Sequence variants of a minibinder for ribose 5-phosphate isomerase B

The target is ribose 5-phosphate isomerase B from Eubacteriales.

Target sequence: MRLGYKIIMGADIASHDMKEEVIELLRKKGYDVTDTGTSGPEHGDFSDAAEIVAKGVQNGEYQKGLLMCGSGIGMAMAANKFEGVRAGLAWDLERAVLAAADNNTNVLCTGGWLMPNAAYAVKMIEAWLLVKYTGRDTEGMERAAVIEKKY

Starting binder sequence: GSTLKDTKLTTVIKAKEDPDAGFDDMLAILDLLEQGRDEKRALGDKAPKVEVNVEFDDLELWKDFVFILRDAFSKEELKLVADEEGKKVHAAIL

Predicted starting complex, target first:
């Protein structure tokens, strides 16, 4: 089990093929990835995948979550509704690094339409998994946690 | 207790023939530098010294590494000298 994380991943229909390739590549690299499946044609609702992933991270069963839709925006909005979940939106390697380094995210959201291929998505994910929170934005993150509990 | 020793790593990352292996090698160096920072936070001046000198055959991977280091470390934690023309990086935990 690479890095010692249990990882949970979901996607909507727009990112189904990308999700399947990403999971295959991550598992080949030794990561413990659970596939929540893809929202079916009948539902097409990114929020169903986000709820499963966010609950799994929130309850501590999984240390890290991955969510992919067309742009990643809806996934981040939905996952961030869950107390204790910090979902970061990334569309390139540098944003994935910052999501870990600055914002201590436990869920990474991205867009399957934005990825040139699954190998690039895996690069983003691996960097995000490896880069540790620097602590430099702790005051802001603590303030966000207060806001979260208040409302 | 630290198990990390003083480390001066000099290496060449050859990513043109195998980009995935090159990226993995780059991540291993990042992991070493993060371990060095963690040791420095824990032990201060008693921490092992960690320094790397890395040359790349691929400019895009060099750019990725430089951007990652600038985001993953503060200027107070890491000395970073980047040479784009030579595709070289010198980085040391402060």
């Amino acid at each position: 089990m690479r890095l010692g994380y249990k990882i949970i991943m979901g996607a909507d229909i727009a990112s189904h093929d990308m999700k399947e390739e990403v999971i295959e590549l991550l598992r080949k690299k030794g990561y413990d990835v659970t596939d929540t499946g893809t929202s079916g044609p009948e539902h097409g609702d990114f929020s169903d995948a986000a709820e499963i992933v966010a609950k799994g991270v929130q309850n501590g069963e999984y240390q890290k979550g991955l969510l992919m839709c067309g742009s990643g925006i809806g996934m981040a909005m939905a996952a961030n509704k869950f107390e204790g979940v910090r979902a970061g939106l990334a569309w390139d390697l540098e944003r994935a690094v910052l999501a870990a380094a600055d914002n201590n995210t436990n869920v990474l959201c991205t867009g399957g339409w934005l990825m040139p291929n699954a190998a690039y998505a895996v690069k983003m994910i691996e960097a995000w998994l490896l880069v540790k929170y620097t602590g430099r934005d702790t005051e802001g993150m603590e303030r966000a946690a207060v806001i979260e509990k208040k409302y | 207790g630290s198990t990390l020793k003083d480390t001066k790593l000099t290496t060449v990352i050859k990513a043109k023939e195998d980009p995935d292996a090159g990226f993995d090698d780059m991540l291993a160096i990042l992991d070493l530098l993060e371990q060095g920072r963690d040791e420095k936070r824990a032990l201060g001046d008693k921490a092992p010294k960690v320094e790397v000198n890395v040359e790349f055959d691929d400019l895009e991977l060099w750019k990725d590494f430089v951007f990652i280091l600038r985001d993953a470390f503060s200027k107070e934690e890491l000395k970073l000298v980047a040479d784009e023309e030579g595709k070289k990086v010198h980085a040391a935990i402060l």

All structures and binding outcomes here are computed predictions, untested by experiment.

What do F23Y and D25Q, both in the binder's first helix, do to the starting design?

Predicted binding is improved, and this variant becomes the baseline. F23 rests against target L93 and K123, whereas Y23 keeps the K123 contact and adds a hydrogen bond to that residue's backbone. Position 25 has no lasting contact before or after, so the tyrosine hydroxyl is the likelier cause, though neither mutation is tested alone.

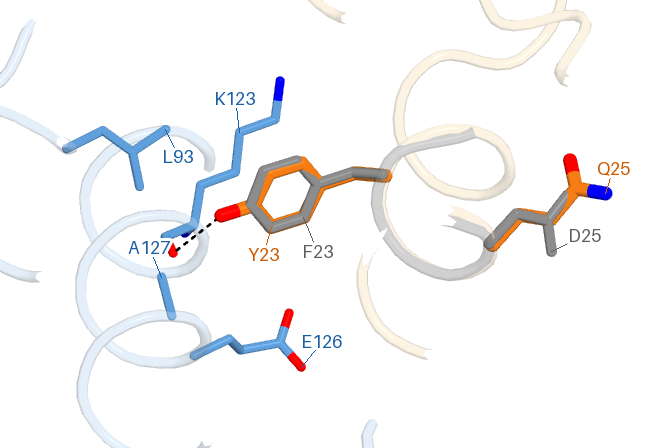
F23Y and D25Q with target L93, K123, E126 and A127, showing old side chains in gray, new ones in orange and target residues in blue. The close-ups each come from a single predicted structure, whose polar contacts are dashed; the text counts only contacts that most of the models share.

How does D64V, in the second helix, fare?

It scores far below the baseline and is dropped. D64 lies against target L93, but with valine the binder cannot be placed reliably on the target. Valine might seem a good partner for leucine, yet its branched side chain may fit poorly in this helix.

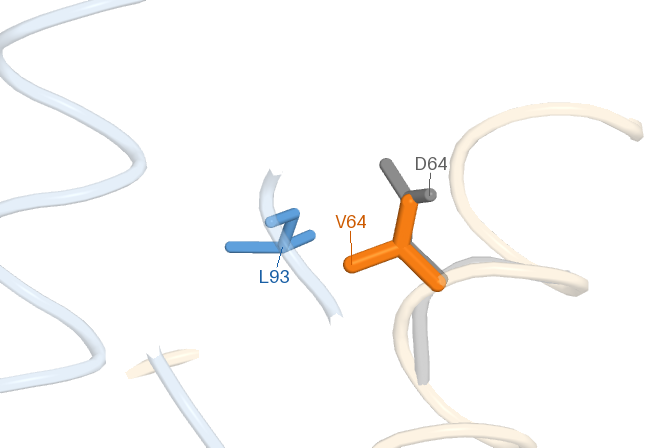
D64V laid onto the earlier design's pose, with target L93.

What about D64R at the same position?

Predicted affinity decreases sharply, so D64 stays. The binder sits differently, with R64 touching target L98 and forming a salt bridge with D102, close to the like charge of R136. Both replacements suggest that aspartate helps maintain the original arrangement, although its L93 contact does not explain how.

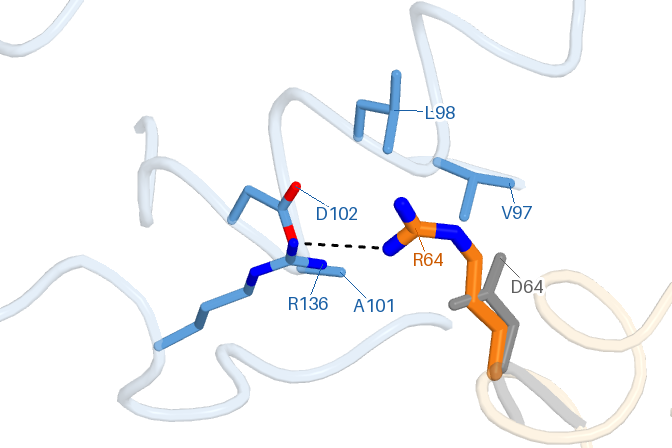
D64R with the old binder laid onto the new pose, beside target V97, L98, A101, D102 and R136.

What follows from D71T, farther along the second helix?

The mutation is predicted to be advantageous and joins the baseline. D71 touches target L98 but puts a negative charge near E94. T71 removes that charge, meets target V97 and preserves the backbone hydrogen bond to R136. Binder F67 also gains contact with target V97 and L98, while binder E34 and A72 lose target V131. Less repulsion and a better hydrophobic fit plausibly explain the gain.

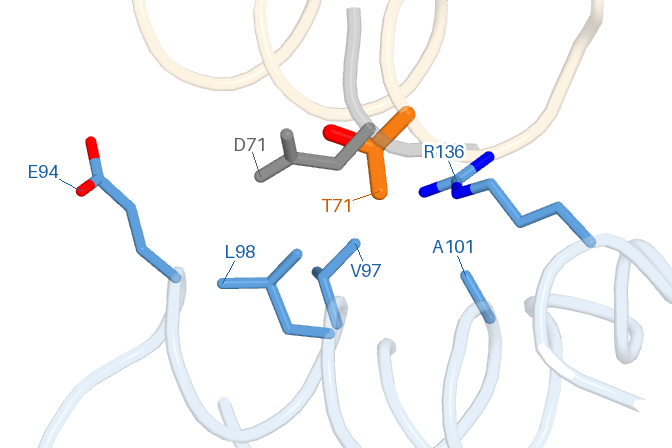
D71T with target E94, V97, L98, A101 and R136.

Do D31K and R37T in the first helix make a difference?

Predicted binding is essentially unchanged, and the baseline stands. K31 leans on target L130 just as aspartate does, suggesting that charge matters little there. T37 gives up only the arginine's glancing contact with target K132.

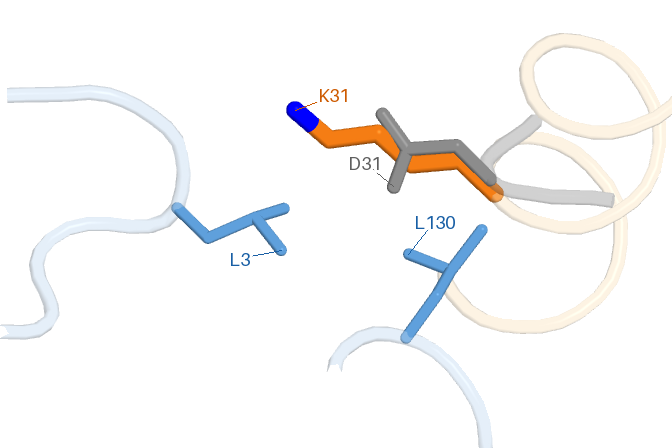
D31K with target L3 and L130.

How does Y23H compare with the baseline?

It scores about level, and tyrosine is retained. Histidine reproduces both the packing against target K123 and the hydrogen bond to its backbone, so the smaller polar ring appears able to do the same job.

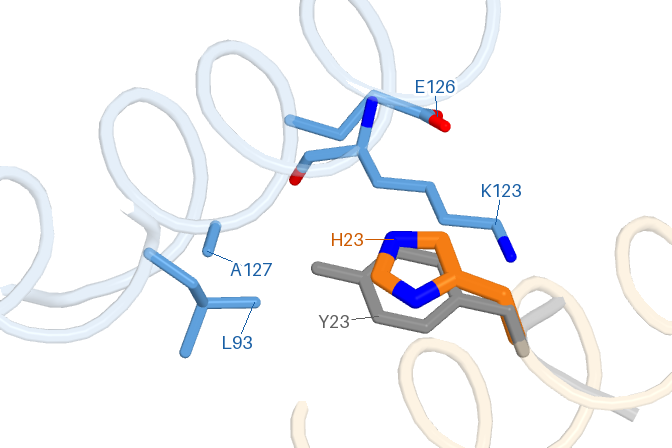
Y23H with target L93, K123, E126 and A127.

What is the effect of I68V in the second helix?

This variant is expected to be a weaker binder and is set aside. I68 sits against target V97, while the shorter valine only grazes L93, V97 and V131. Looser hydrophobic packing probably outweighs the gains elsewhere, which include a salt bridge from binder D20 to target K123.

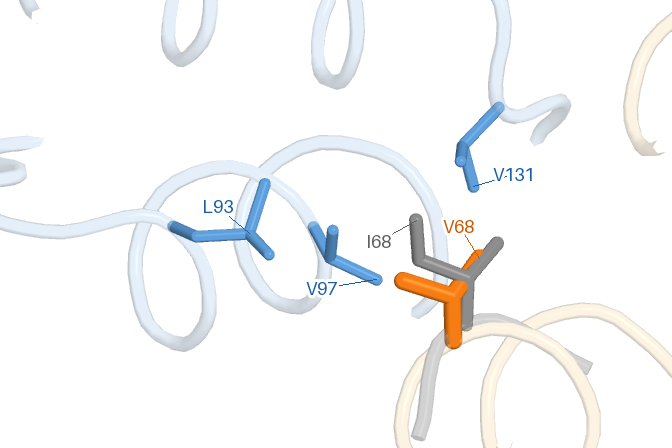
I68V with target L93, V97 and V131.

What happens when D20Y is paired with I68L?

Predicted binding is greatly reduced, and neither is kept. D20 has no stable partner, whereas Y20 hydrogen bonds to target N117 and touches A119 and Y120. L68 still meets target V97. However, binder Y23 loses its hydrogen bond to target K123, and binder L27 shifts from target E126 to A127. Binder D64 also approaches the like-charged target E94. These rearrangements may be costly, but the blame cannot be assigned to either mutation.

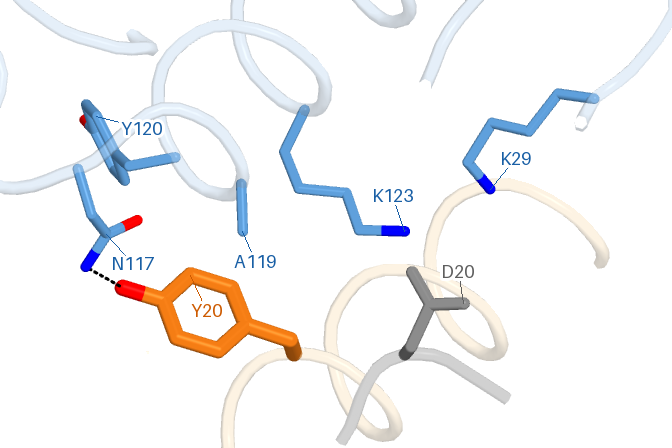
D20Y with target K29, N117, A119, Y120 and K123.

Does D38Y, in the first helix, alter the prediction?

It is predicted to be tolerated, without a gain, so D38 remains. The salt bridge to target K132 disappears and tyrosine finds no lasting contact, which suggests that this charge pair contributes little.

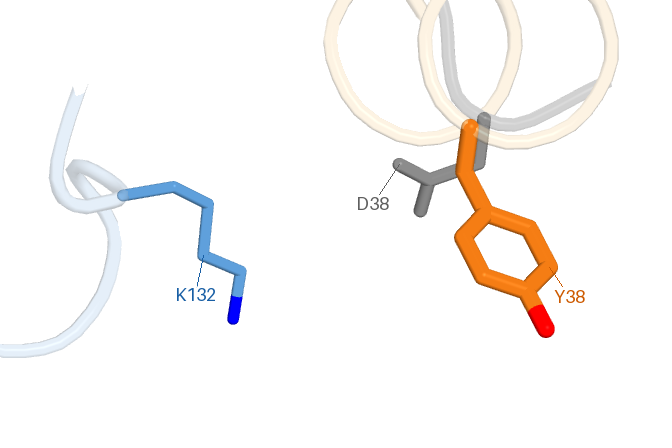
D38Y with target K132.

Where does Y23W leave the design?

Predicted affinity increases, and W23 enters the baseline. Tyrosine engages target K123, while the larger tryptophan spreads across L93, K123 and A127 and hydrogen bonds to E126 in place of the K123 backbone. A broad ring with a hydrogen bond donor seems to suit this partly hydrophobic, partly charged patch.

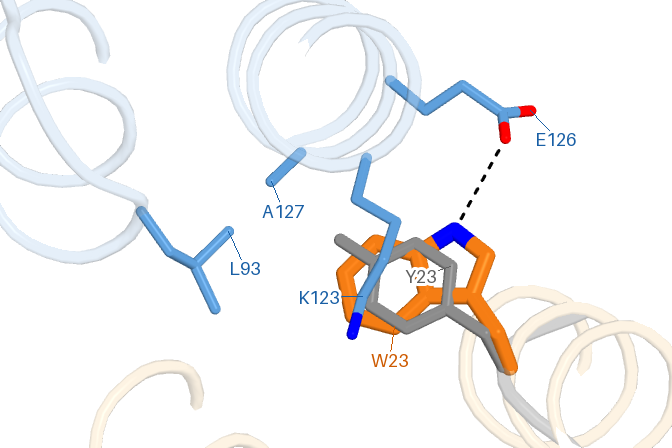
Y23W with target L93, K123, E126 and A127.

And what of D24Y, one residue along?

The variant scores about the same as the baseline and is not adopted. D24 forms a salt bridge with target K29 but lies near the acidic E126, whereas tyrosine touches target M1 instead. Losing an attraction and a repulsion together may roughly balance out.

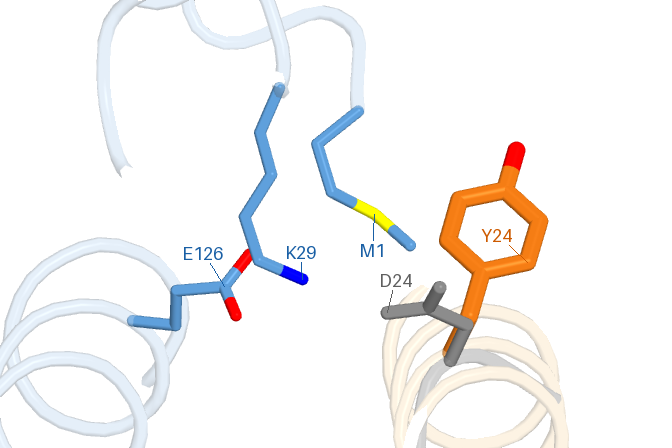
D24Y with target M1, K29 and E126.

What comes of combining L30V and E34Q in the first helix with F67M in the second?

The result is expected to be a stronger binder, and all three are carried forward. V30 keeps leucine's contact with target L130. Q34 retains glutamate's hydrogen bond to the target K132 backbone, adds one to the L130 backbone and rests against K132. M67 covers target L93, E94 and V97, where phenylalanine covers E94, V97 and L98.

Elsewhere, binder R41 gains a hydrogen bond to the target T134 backbone, while binder W23 and I68 lose target A127 and V97, respectively. Glutamine may help because its amide can both donate and accept hydrogen bonds, but its contribution is not isolated.

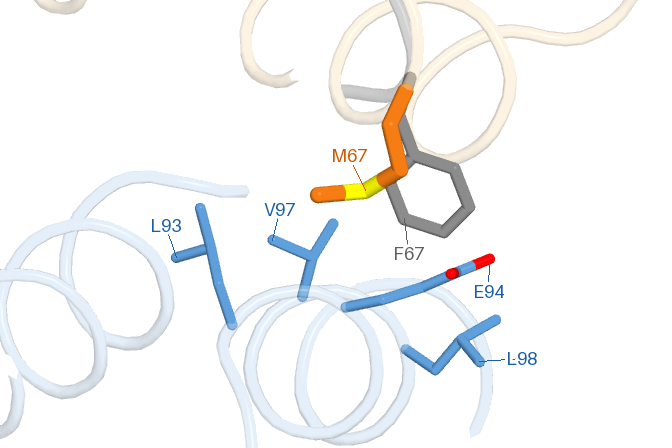
F67M with target L93, E94, V97 and L98.

How do D31W and M67V perform together?

Predicted affinity holds roughly steady, leaving the baseline in place. W31 keeps the contact with target L130 and also reaches K132, while V67 loses target L93 and V97 and keeps only E94. Gains, including a salt bridge from binder D64 to target K123, may offset the lost packing.

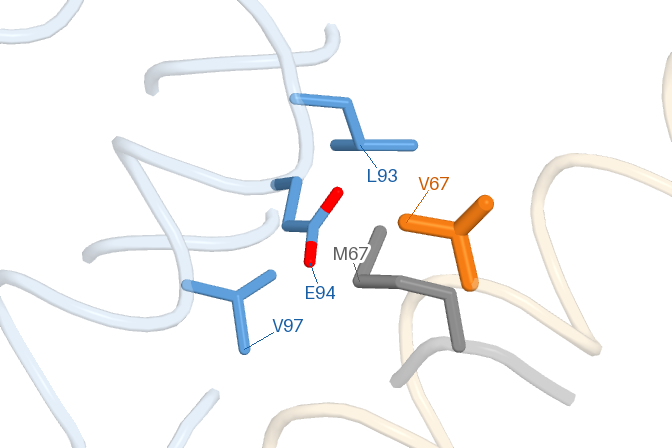
M67V with target L93, E94 and V97.

What if W23Y is combined with K79E in the third strand?

Predicted binding is about unchanged, and neither is taken up. Y23 returns to bonding with the target K123 backbone, giving up tryptophan's contacts with L93 and E126. Position 79 has no persistent contact either way. Tryptophan's earlier advantage may therefore depend on the surrounding sequence, though an effect of K79E cannot be excluded.

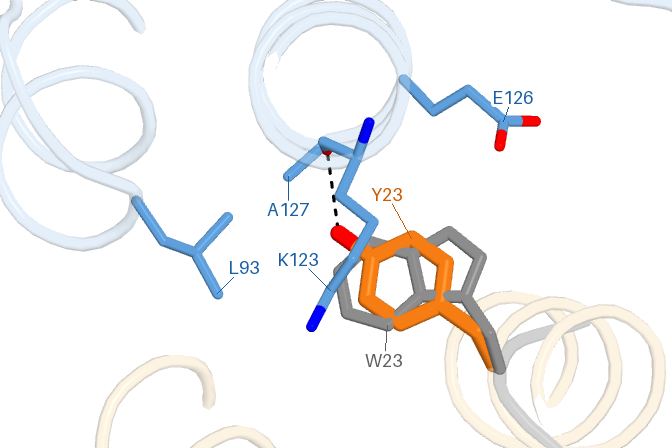
W23Y with target L93, K123, E126 and A127.

How does the design respond to W23N, Q34W and R41L, all in the first helix?

The combination is predicted to be highly damaging and is discarded. N23 touches and hydrogen bonds to target K123 but loses L93 and E126. W34 lies against target V131 and K132 without glutamine's hydrogen bonds to the backbone, and L41 loses arginine's bond to target T134. Losing the ring and these polar links together probably explains the drop, though their separate shares are unknown.

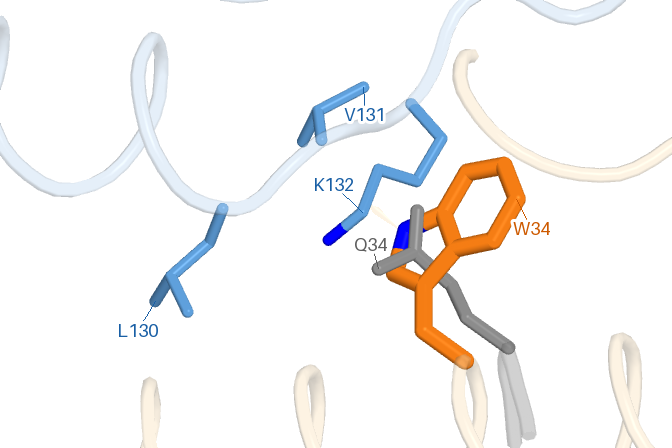
Q34W with target L130, V131 and K132.

What do D24N and M67F do as a pair?

They score on a par with the baseline, which is kept. N24 trades salt bridges with target R2 and K29 for a hydrogen bond to K29, and sheds the repulsion from E126. F67 reaches target L98 instead of L93, keeping E94 and V97. These look like even exchanges, and binder R41 loses its bond to target T134 with no evident net cost.

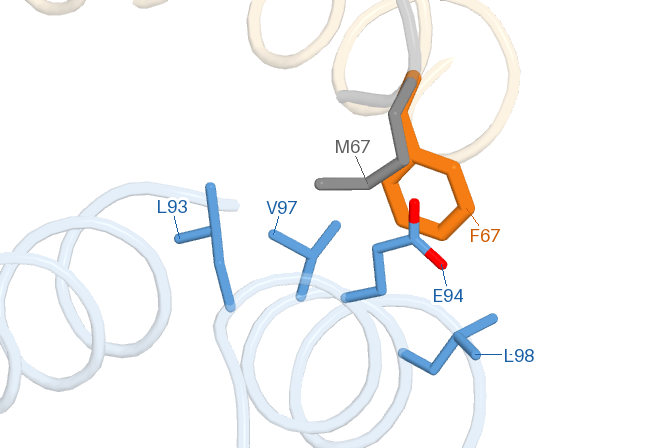
M67F with target L93, E94, V97 and L98.

Which design ranks highest overall?

It is the one carrying F23W, D25Q, L30V, E34Q, F67M and D71T. It scores far above the start, and its interface is predicted with confidence.

Final binder sequence: GSTLKDTKLTTVIKAKEDPDAGWDQMLAIVDLLQQGRDEKRALGDKAPKVEVNVEFDDLELWKDFVMILRTAFSKEELKLVADEEGKKVHAAIL

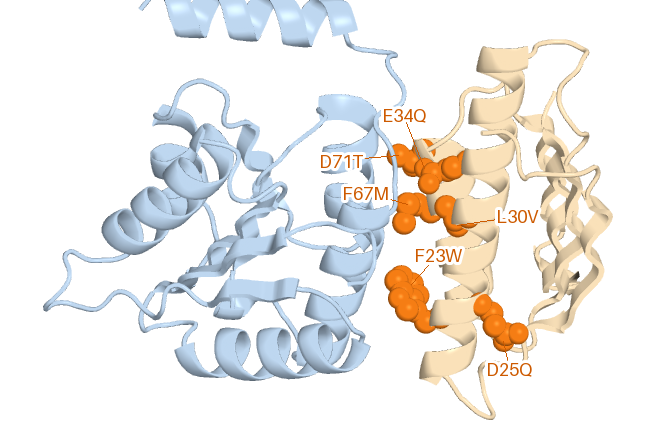
The final complex, with the target pale blue, the binder pale orange and side chains that differ from the start as orange spheres.

What does this target want from a binder?

On the binder's first helix, the predictions favor a ring that can hydrogen bond at position 23, beside target L93, K123 and E126. Tryptophan beats tyrosine in one setting and is matched by it in another. Binder L27, V30 and D31 gather around target L130, while Q34 and R41 offer hydrogen bonds to the target backbone. Positions 24, 31 and 38 appear permissive, and the salt bridges at 24 and 38 seem dispensable.

On the second helix, which faces target L93, V97 and L98, the predictions favor aspartate at 64, isoleucine at 68 and neutral threonine at 71. Position 67 appears to accept several hydrophobic side chains. They disfavor valine or arginine at 64, valine at 68 and an acidic residue at 71 near target E94. They also weigh against D20Y with I68L, and against removing the ring at 23 together with the hydrogen bonding side chains at 34 and 41.